Interviewer: The target is a flavin reductase family protein from Corynebacterium, possibly a single domain of it: MTSTLPTPMRTHTDIADIVQDFRSAFGTHPAGVAIITADPGTGPVGMTATSISSVSMDPPAIALNLSAHSRSSAKILESEHVIVHLLGKDNVDLAKLFSTPGADRFADTSTWNRLPTGEPYLVNSRVWMRGKIIDSIDVNGSRLAAIRLVETHIDESKEPAPLVYYSREWHALTPDSNINPSS

The starting design is a 72-residue minibinder: GGIDTPEEAIDLLREAGVSEEDLPMLRELLDAWVKDDGDEVIEIPAQLEKRLSPEQMEYAEKLFQDYYIRNN

Structure prediction before any mutation:
Amino acid sequence: MTSTLPTPMRTHTDIADIVQDFRSAFGTHPAGVAIITADPGTGPVGMTATSISSVSMDPPAIALNLSAHSRSSAKILESEHVIVHLLGKDNVDLAKLFSTPGADRFADTSTWNRLPTGEPYLVNSRVWMRGKIIDSIDVNGSRLAAIRLVETHIDESKEPAPLVYYSREWHALTPDSNINPSS
Amino acid sequence: GGIDTPEEAIDLLREAGVSEEDLPMLRELLDAWVKDDGDEVIEIPAQLEKRLSPEQMEYAEKLFQDYYIRNN
Repeated sequence: MTSTLPTPMRTHTDIADIVQDFRSAFGTHPAGVAIITADPGTGPVGMTATSISSVSMDPPAIALNLSAHSRSSAKILESEHVIVHLLGKDNVDLAKLFSTPGADRFADTSTWNRLPTGEPYLVNSRVWMRGKIIDSIDVNGSRLAAIRLVETHIDESKEPAPLVYYSREWHALTPDSNINPSS
Repeated sequence: GGIDTPEEAIDLLREAGVSEEDLPMLRELLDAWVKDDGDEVIEIPAQLEKRLSPEQMEYAEKLFQDYYIRNN
């Protein structure tokens, strides 16, 4: 019995092919959804972000990517403190609003208030975290920012039900999403 | 797939049947929307409204939102 040779494994080192593979890979990679808010002294700003990751528990730190191409992102980078909101399914309209170009994100004053320290926050978010940008790295017009957390809030009366962005659509994780339920 | 560059959004619009002569104006619109994302009302050029269907414009806006999200 002659065996057929396996199809050669493709790897790419050419930039054009790497970019194509990047597009395909991340087109099918789900992301948790956050909103970042701040006030650099000229009024509230905010934007939806999907690049949030935990970095350290000691000290407590997270990372996120902020494009310097947008004015909201640039104003967040100028702010002394930022508020990071980890979103659930009930926050999907805010996630859409804060990712819609040209929208007045703070027009509805029932959705947000100010902390005693002055930063805007979204009142219906289960989780918000106040932090300082302690360093950032330029990557072709984006800033990868490290944020040390200085204050946190979790509304334990709300179900997490995390909001997920995948394939240009909005999803939620619920108990039914668990593919390996215990008991 | 996801939209990581303006060129990806434009390529998808081309695949959806937007003519080559309209794509440069759509690229300019994308760049303006990302740059001024909350400070100014940015109106759709009348030329695009005449030439693109409401469905094509809605698709373009969805692609531009995806680009915004994936870059943050």

Where do they meet?

Designer: Mostly along the binder's fourth helix and tail. Binder Tyr68, Ile69 and Asn72 settle against target Met47, Ala49, Thr50, Ser99, Tyr165 and Trp170, while binder Lys62, Leu63 and Asp66 flank target Arg168. The binder's second helix reaches target Arg71 and Pro101, and its first touches target Arg23. These structures and all effects on binding are computed, not measured.

Interviewer: Each step makes one swap in the binder and compares it with the baseline, the best design so far. What does Leu63 to Trp do?

Designer: It is predicted to be neutral. Leucine rests against target Arg168, whereas the bulkier tryptophan finds no stable partner. Elsewhere, binder Asp36 and Glu40 gain salt bridges to target Arg71 as Lys35 loses its backbone hydrogen bond there. Leucine stays.

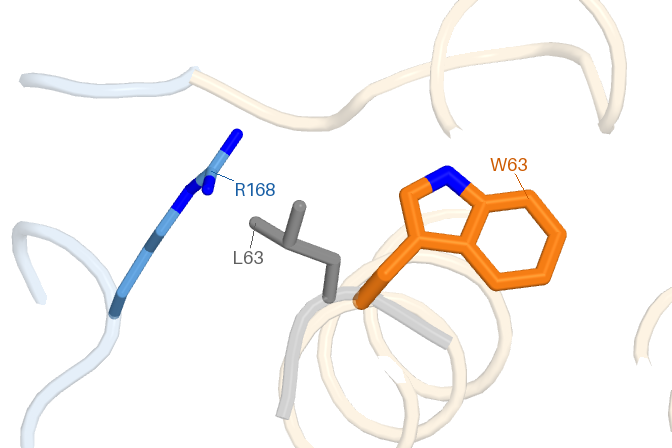
Leu63 to Trp beside target Arg168, with the old side chain gray, the new one orange and target residues blue. Throughout, dashed lines are the polar contacts of just the one model drawn; some don't hold up in repeat predictions, and the text doesn't count them.

Interviewer: And Leu63 to Met?

Designer: The calculation again shows no real change, so leucine remains. Methionine is closer in size, yet it too loses touch with target Arg168. Together, these swaps suggest that this contact contributes little.

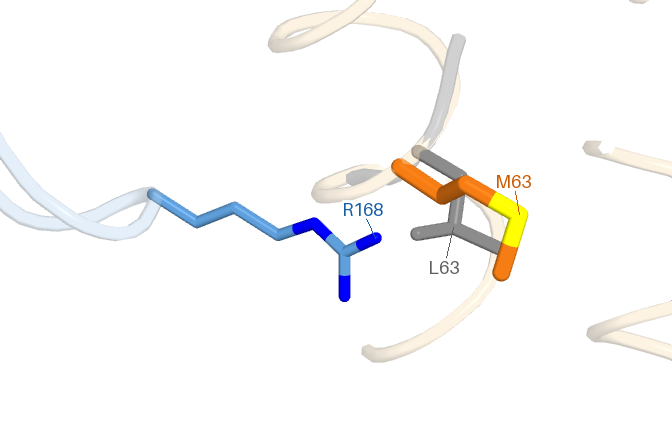
Leu63 to Met, with target Arg168.

Interviewer: What about Asn72 to Val, at the C-terminus?

Designer: The predicted effect is neutral, and the swap is not kept. Asn72 packs against target Met47 and Ala49 and hydrogen-bonds with Thr50, Ser51 and Ser67. Valine gives up much of that, but still touches Met47 and pairs its backbone with that of Ser67, which may be enough to secure the tail.

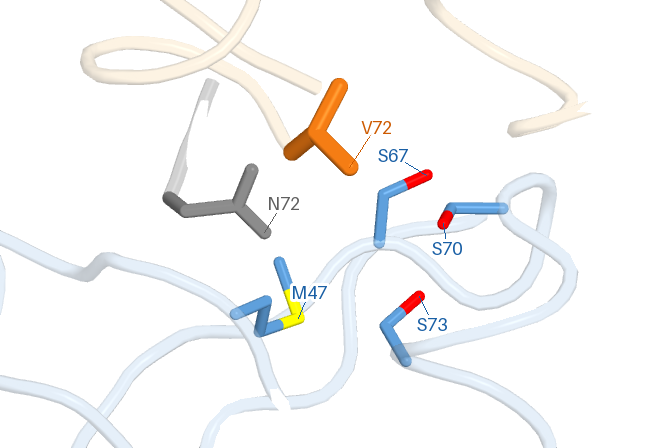
Asn72 to Val near target Met47, Ser67, Ser70 and Ser73, with the old binder laid onto the new pose.

Interviewer: In the second helix, how does Trp33 to Tyr fare?

Designer: It is predicted to bind about as well, leaving the baseline unchanged. Both rings lie against target Pro101. Aromatic faces pack well on proline, and the smaller one apparently suffices.

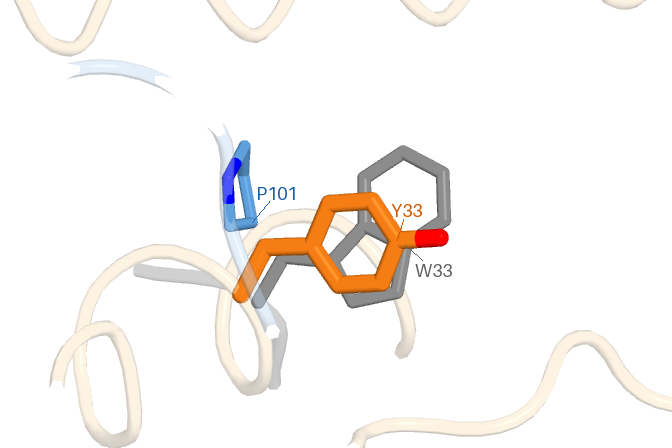
Trp33 to Tyr, with target Pro101.

Interviewer: And Lys62 to Gln, in the fourth helix?

Designer: The calculation favors neither, so lysine stays. It packs against target Arg168 and forms a salt bridge with Glu169, while uncharged glutamine only grazes Arg168. Either that bridge matters little, or new contacts compensate, such as binder Asp36 pairing with target Arg71.

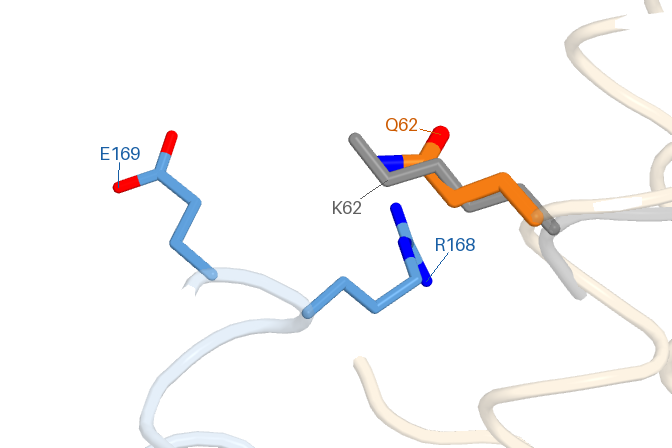
Lys62 to Gln, with target Arg168 and Glu169.

Interviewer: What happens with Lys35 to Arg, in the second helix?

Designer: That is predicted to be beneficial, and it becomes the baseline. Both residues are positive and make the same backbone hydrogen bond with target Arg71, while binder Tyr68 loses a hydrogen bond to target Arg105. The contacts don't explain the gain.

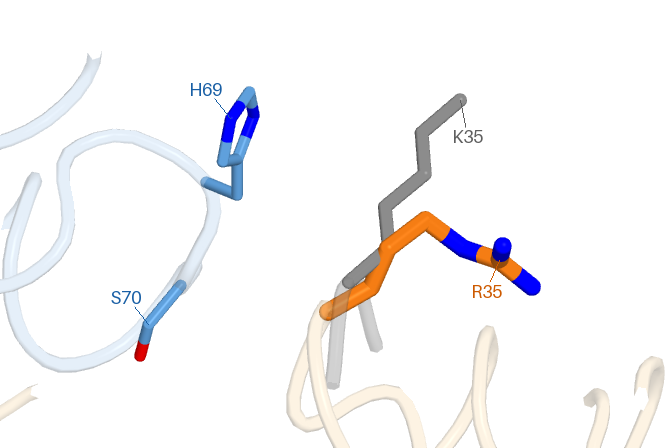
Lys35 to Arg, with target His69 and Ser70.

Interviewer: What if the charge is reversed, Arg35 to Glu?

Designer: It is predicted to bind worse, so arginine stays. The backbone bond to target Arg71 survives, but the binder's neighboring acids change partners. Asp36 trades target Arg105 for Arg71, and Asp37 leaves Arg71 for Ser70 and Ser72. Another negative charge beside them may unsettle the loop.

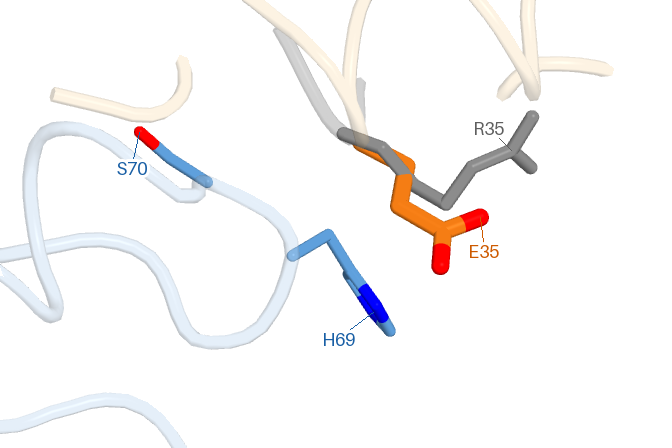
Arg35 to Glu, with target His69 and Ser70.

Interviewer: How about Gly38 to Ala, in the third helix?

Designer: This is predicted to be neutral and is set aside. Glycine just brushes target Gly102, and alanine has no lasting contact. Binder Asp37 loses its salt bridge to target Arg71, perhaps offset by Asp36 and Tyr68 meeting target Pro101.

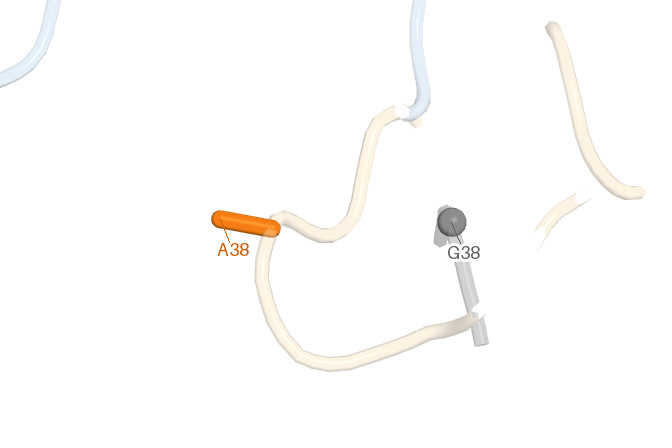
Gly38 to Ala, with the old binder laid onto the new pose and no target residue close enough to draw.

Interviewer: Back at the tail, Asn72 to Leu?

Designer: The calculation disfavors it, and asparagine remains. Leucine still packs against target Met47 and Ala49, but the hydrogen bonds to Thr50, Ser51 and Ser67 all disappear. Since valine keeps a backbone bond and is tolerated, the likely problem is losing that polar attachment altogether.

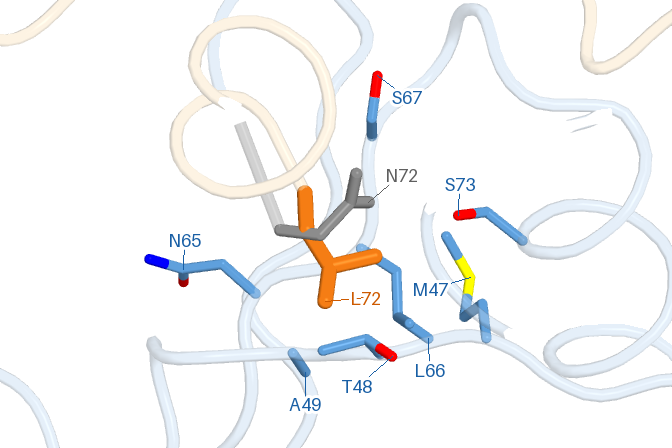
Asn72 to Leu, with target residues including Met47, Ala49 and Ser67.

Interviewer: At the other end, what does Gly1 to Glu do?

Designer: It is predicted to bind better and is carried forward with Arg35. Glycine's backbone hydrogen bond to target Arg168 gives way to light contact with Ser24, Gly27, Thr28 and Arg168. Binder Ile3 now packs against target Arg23 and hydrogen-bonds to it through the backbone. An acid plausibly suits these nearby arginines, though the benefit may come through Ile3.

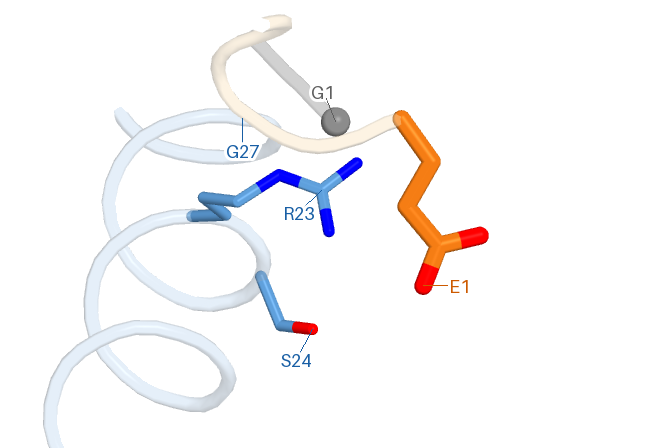
Gly1 to Glu, with target Arg23, Ser24 and Gly27.

Interviewer: And Val34 to His, in the second helix?

Designer: The swap is predicted to be deleterious, so valine stays. Both residues pack against target His69, but binder Ile42 loses target Pro101, and binder Gln65 loses a hydrogen bond to target Trp170. The larger, more polar ring may shift how the helices sit.

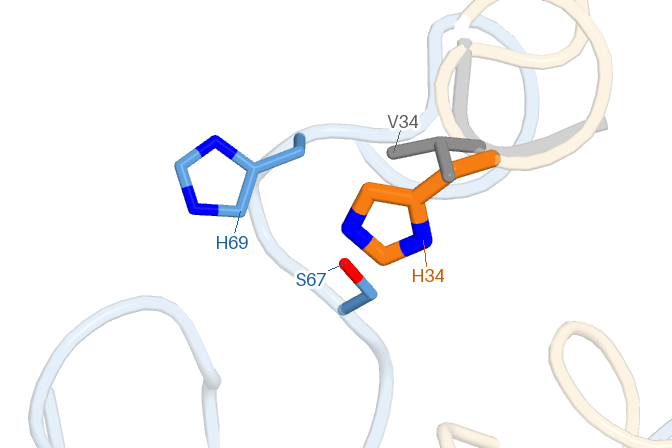
Val34 to His, with target Ser67 and His69.

Interviewer: What does Arg35 to Glu do with Glu1 in place?

Designer: Here it is predicted to bind far worse and is dropped. The backbone bond to target Arg71 persists, but binder Ile3 loses its packing and hydrogen bonds with target Arg23. How that distant change arises is unclear, but glutamate at 35 is disfavored in both backgrounds.

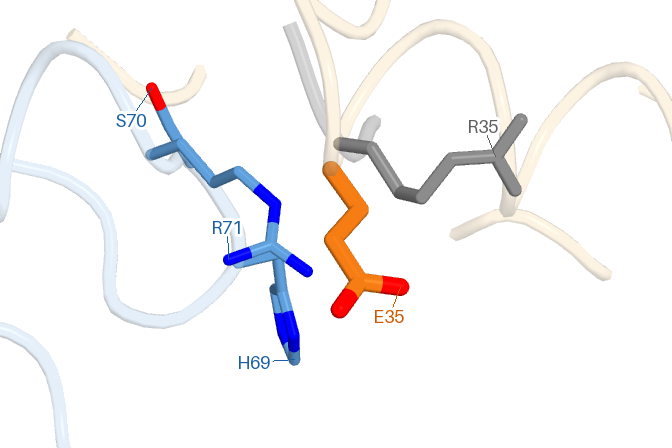
Arg35 to Glu, with target His69, Ser70 and Arg71.

Interviewer: What about Glu1 to Tyr?

Designer: It is disfavored by the calculation, and glutamate remains. Tyrosine skims the same target residues, plus Arg23, without packing firmly on any. Removing the negative charge near target Arg168 is a plausible cost.

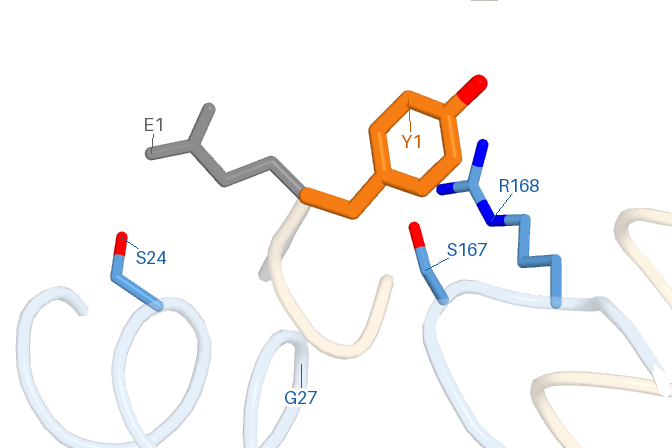
Glu1 to Tyr, with target Ser24, Gly27, Ser167 and Arg168.

Interviewer: In the fourth helix, Tyr68 to Ile?

Designer: That is predicted to be strongly deleterious, so tyrosine stays. In the baseline it packs against target Thr48 and Ser99 and hydrogen-bonds to the backbone of Phe98. Isoleucine, shorter and without a hydroxyl, touches only Pro101. Binder Ile3 also lets go of target Arg23, so the cost may extend beyond the local fit.

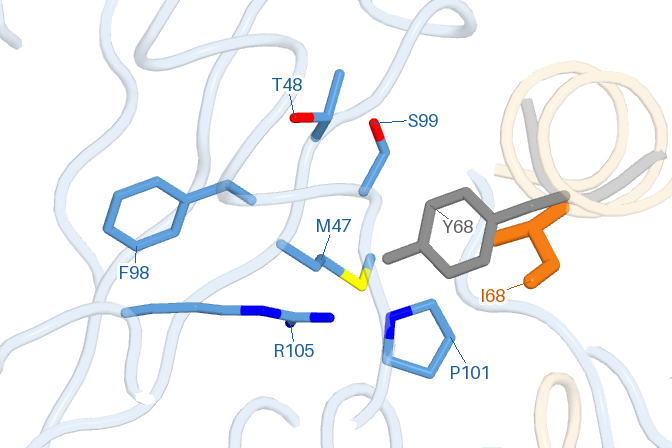
Tyr68 to Ile, with target residues including Thr48, Phe98, Ser99 and Pro101.

Interviewer: And Gly2 to Arg, in the N-terminal loop?

Designer: The calculation disfavors it, and glycine is retained. Glycine lies lightly against target Arg23, Ser24, Gly27 and Arg168. Arginine packs against Phe22, Arg23 and Phe26, but binder Ile3 loses its hold on Arg23. The added packing apparently cannot make up for that, and a positive charge may sit poorly here.

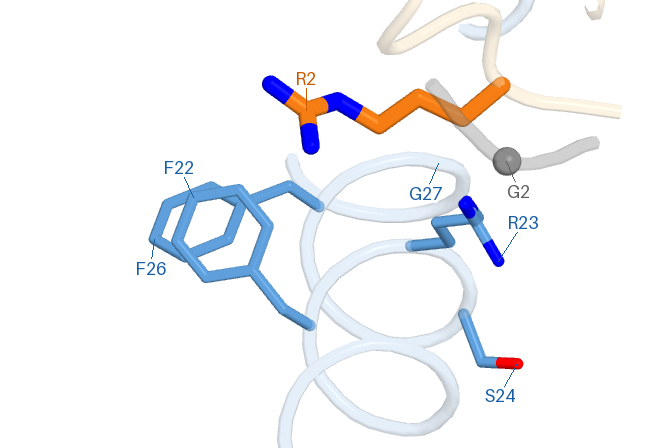
Gly2 to Arg, with target Phe22, Arg23, Ser24, Phe26 and Gly27.

Interviewer: How does Pro45 to Ala fare, in the third helix?

Designer: It is favored by the calculation and becomes the baseline. Neither residue has a stable target contact. Binder Thr5 gains packing on target Arg23 and Val41 on target Pro101, while Asp36 trades backbone hydrogen bonds with target Ser72 for packing, and Asp39 loses a salt bridge to target Lys75. Alanine suits a helix better than proline, so the effect is probably indirect.

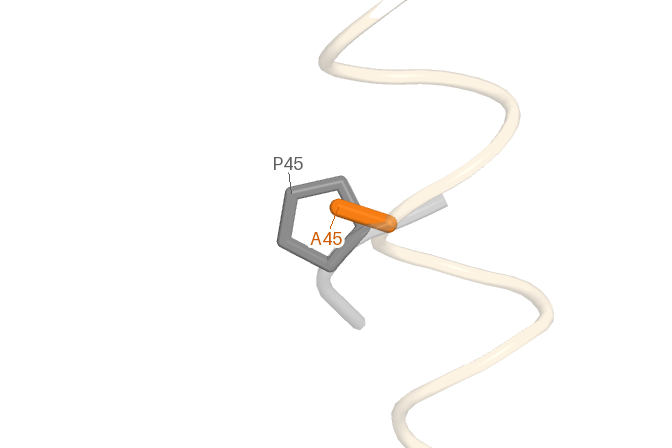
Pro45 to Ala, with no target residue close enough to draw.

Interviewer: Which design comes out best overall?

Designer: The one combining Gly1 to Glu, Lys35 to Arg and Pro45 to Ala. It is predicted to bind far better than the start, with a confidently modelled interface: EGIDTPEEAIDLLREAGVSEEDLPMLRELLDAWVRDDGDEVIEIAAQLEKRLSPEQMEYAEKLFQDYYIRNN

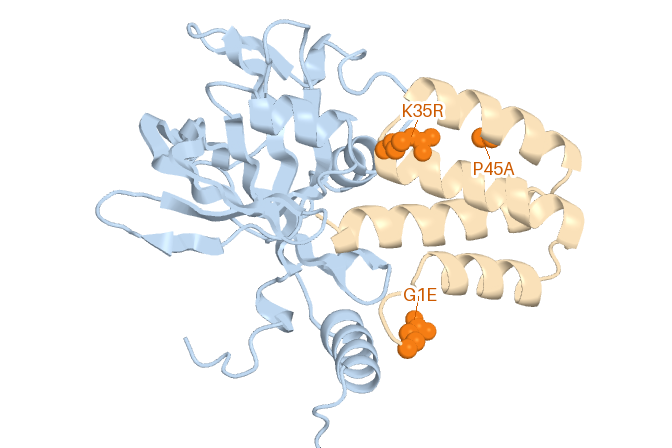
The final complex, with the target pale blue, the binder pale orange and the side chains that differ from the start as orange spheres.

Interviewer: So what does this target want from a binder?

Designer: The predictions favor a fourth helix and tail that combine packing with hydrogen bonds. That means tyrosine at 68, reaching target Phe98 and Ser99, and a residue at 72 that keeps its backbone bonded, as asparagine does. Binder Gln65, Asp66, Ile69 and Arg70 also line this interface, though no swap tests them.

They also favor acids facing the target's arginines. In the final model, binder Glu1, Asp4 and Asp66 pair with target Arg168, Glu8 with Arg23, Asp36 with Arg105, and Asp37 with Arg71. Glycine at 2 appears to let Ile3 lie against target Arg23. Further along, the preferences are an aromatic ring at 33, compact valine at 34, arginine at 35 and alanine at 45, while 38, 62 and 63 tolerate the swaps tried.

The predictions argue against glutamate at 35 and isoleucine at 68 most of all, and also against tyrosine at 1, arginine at 2, histidine at 34 and leucine at 72.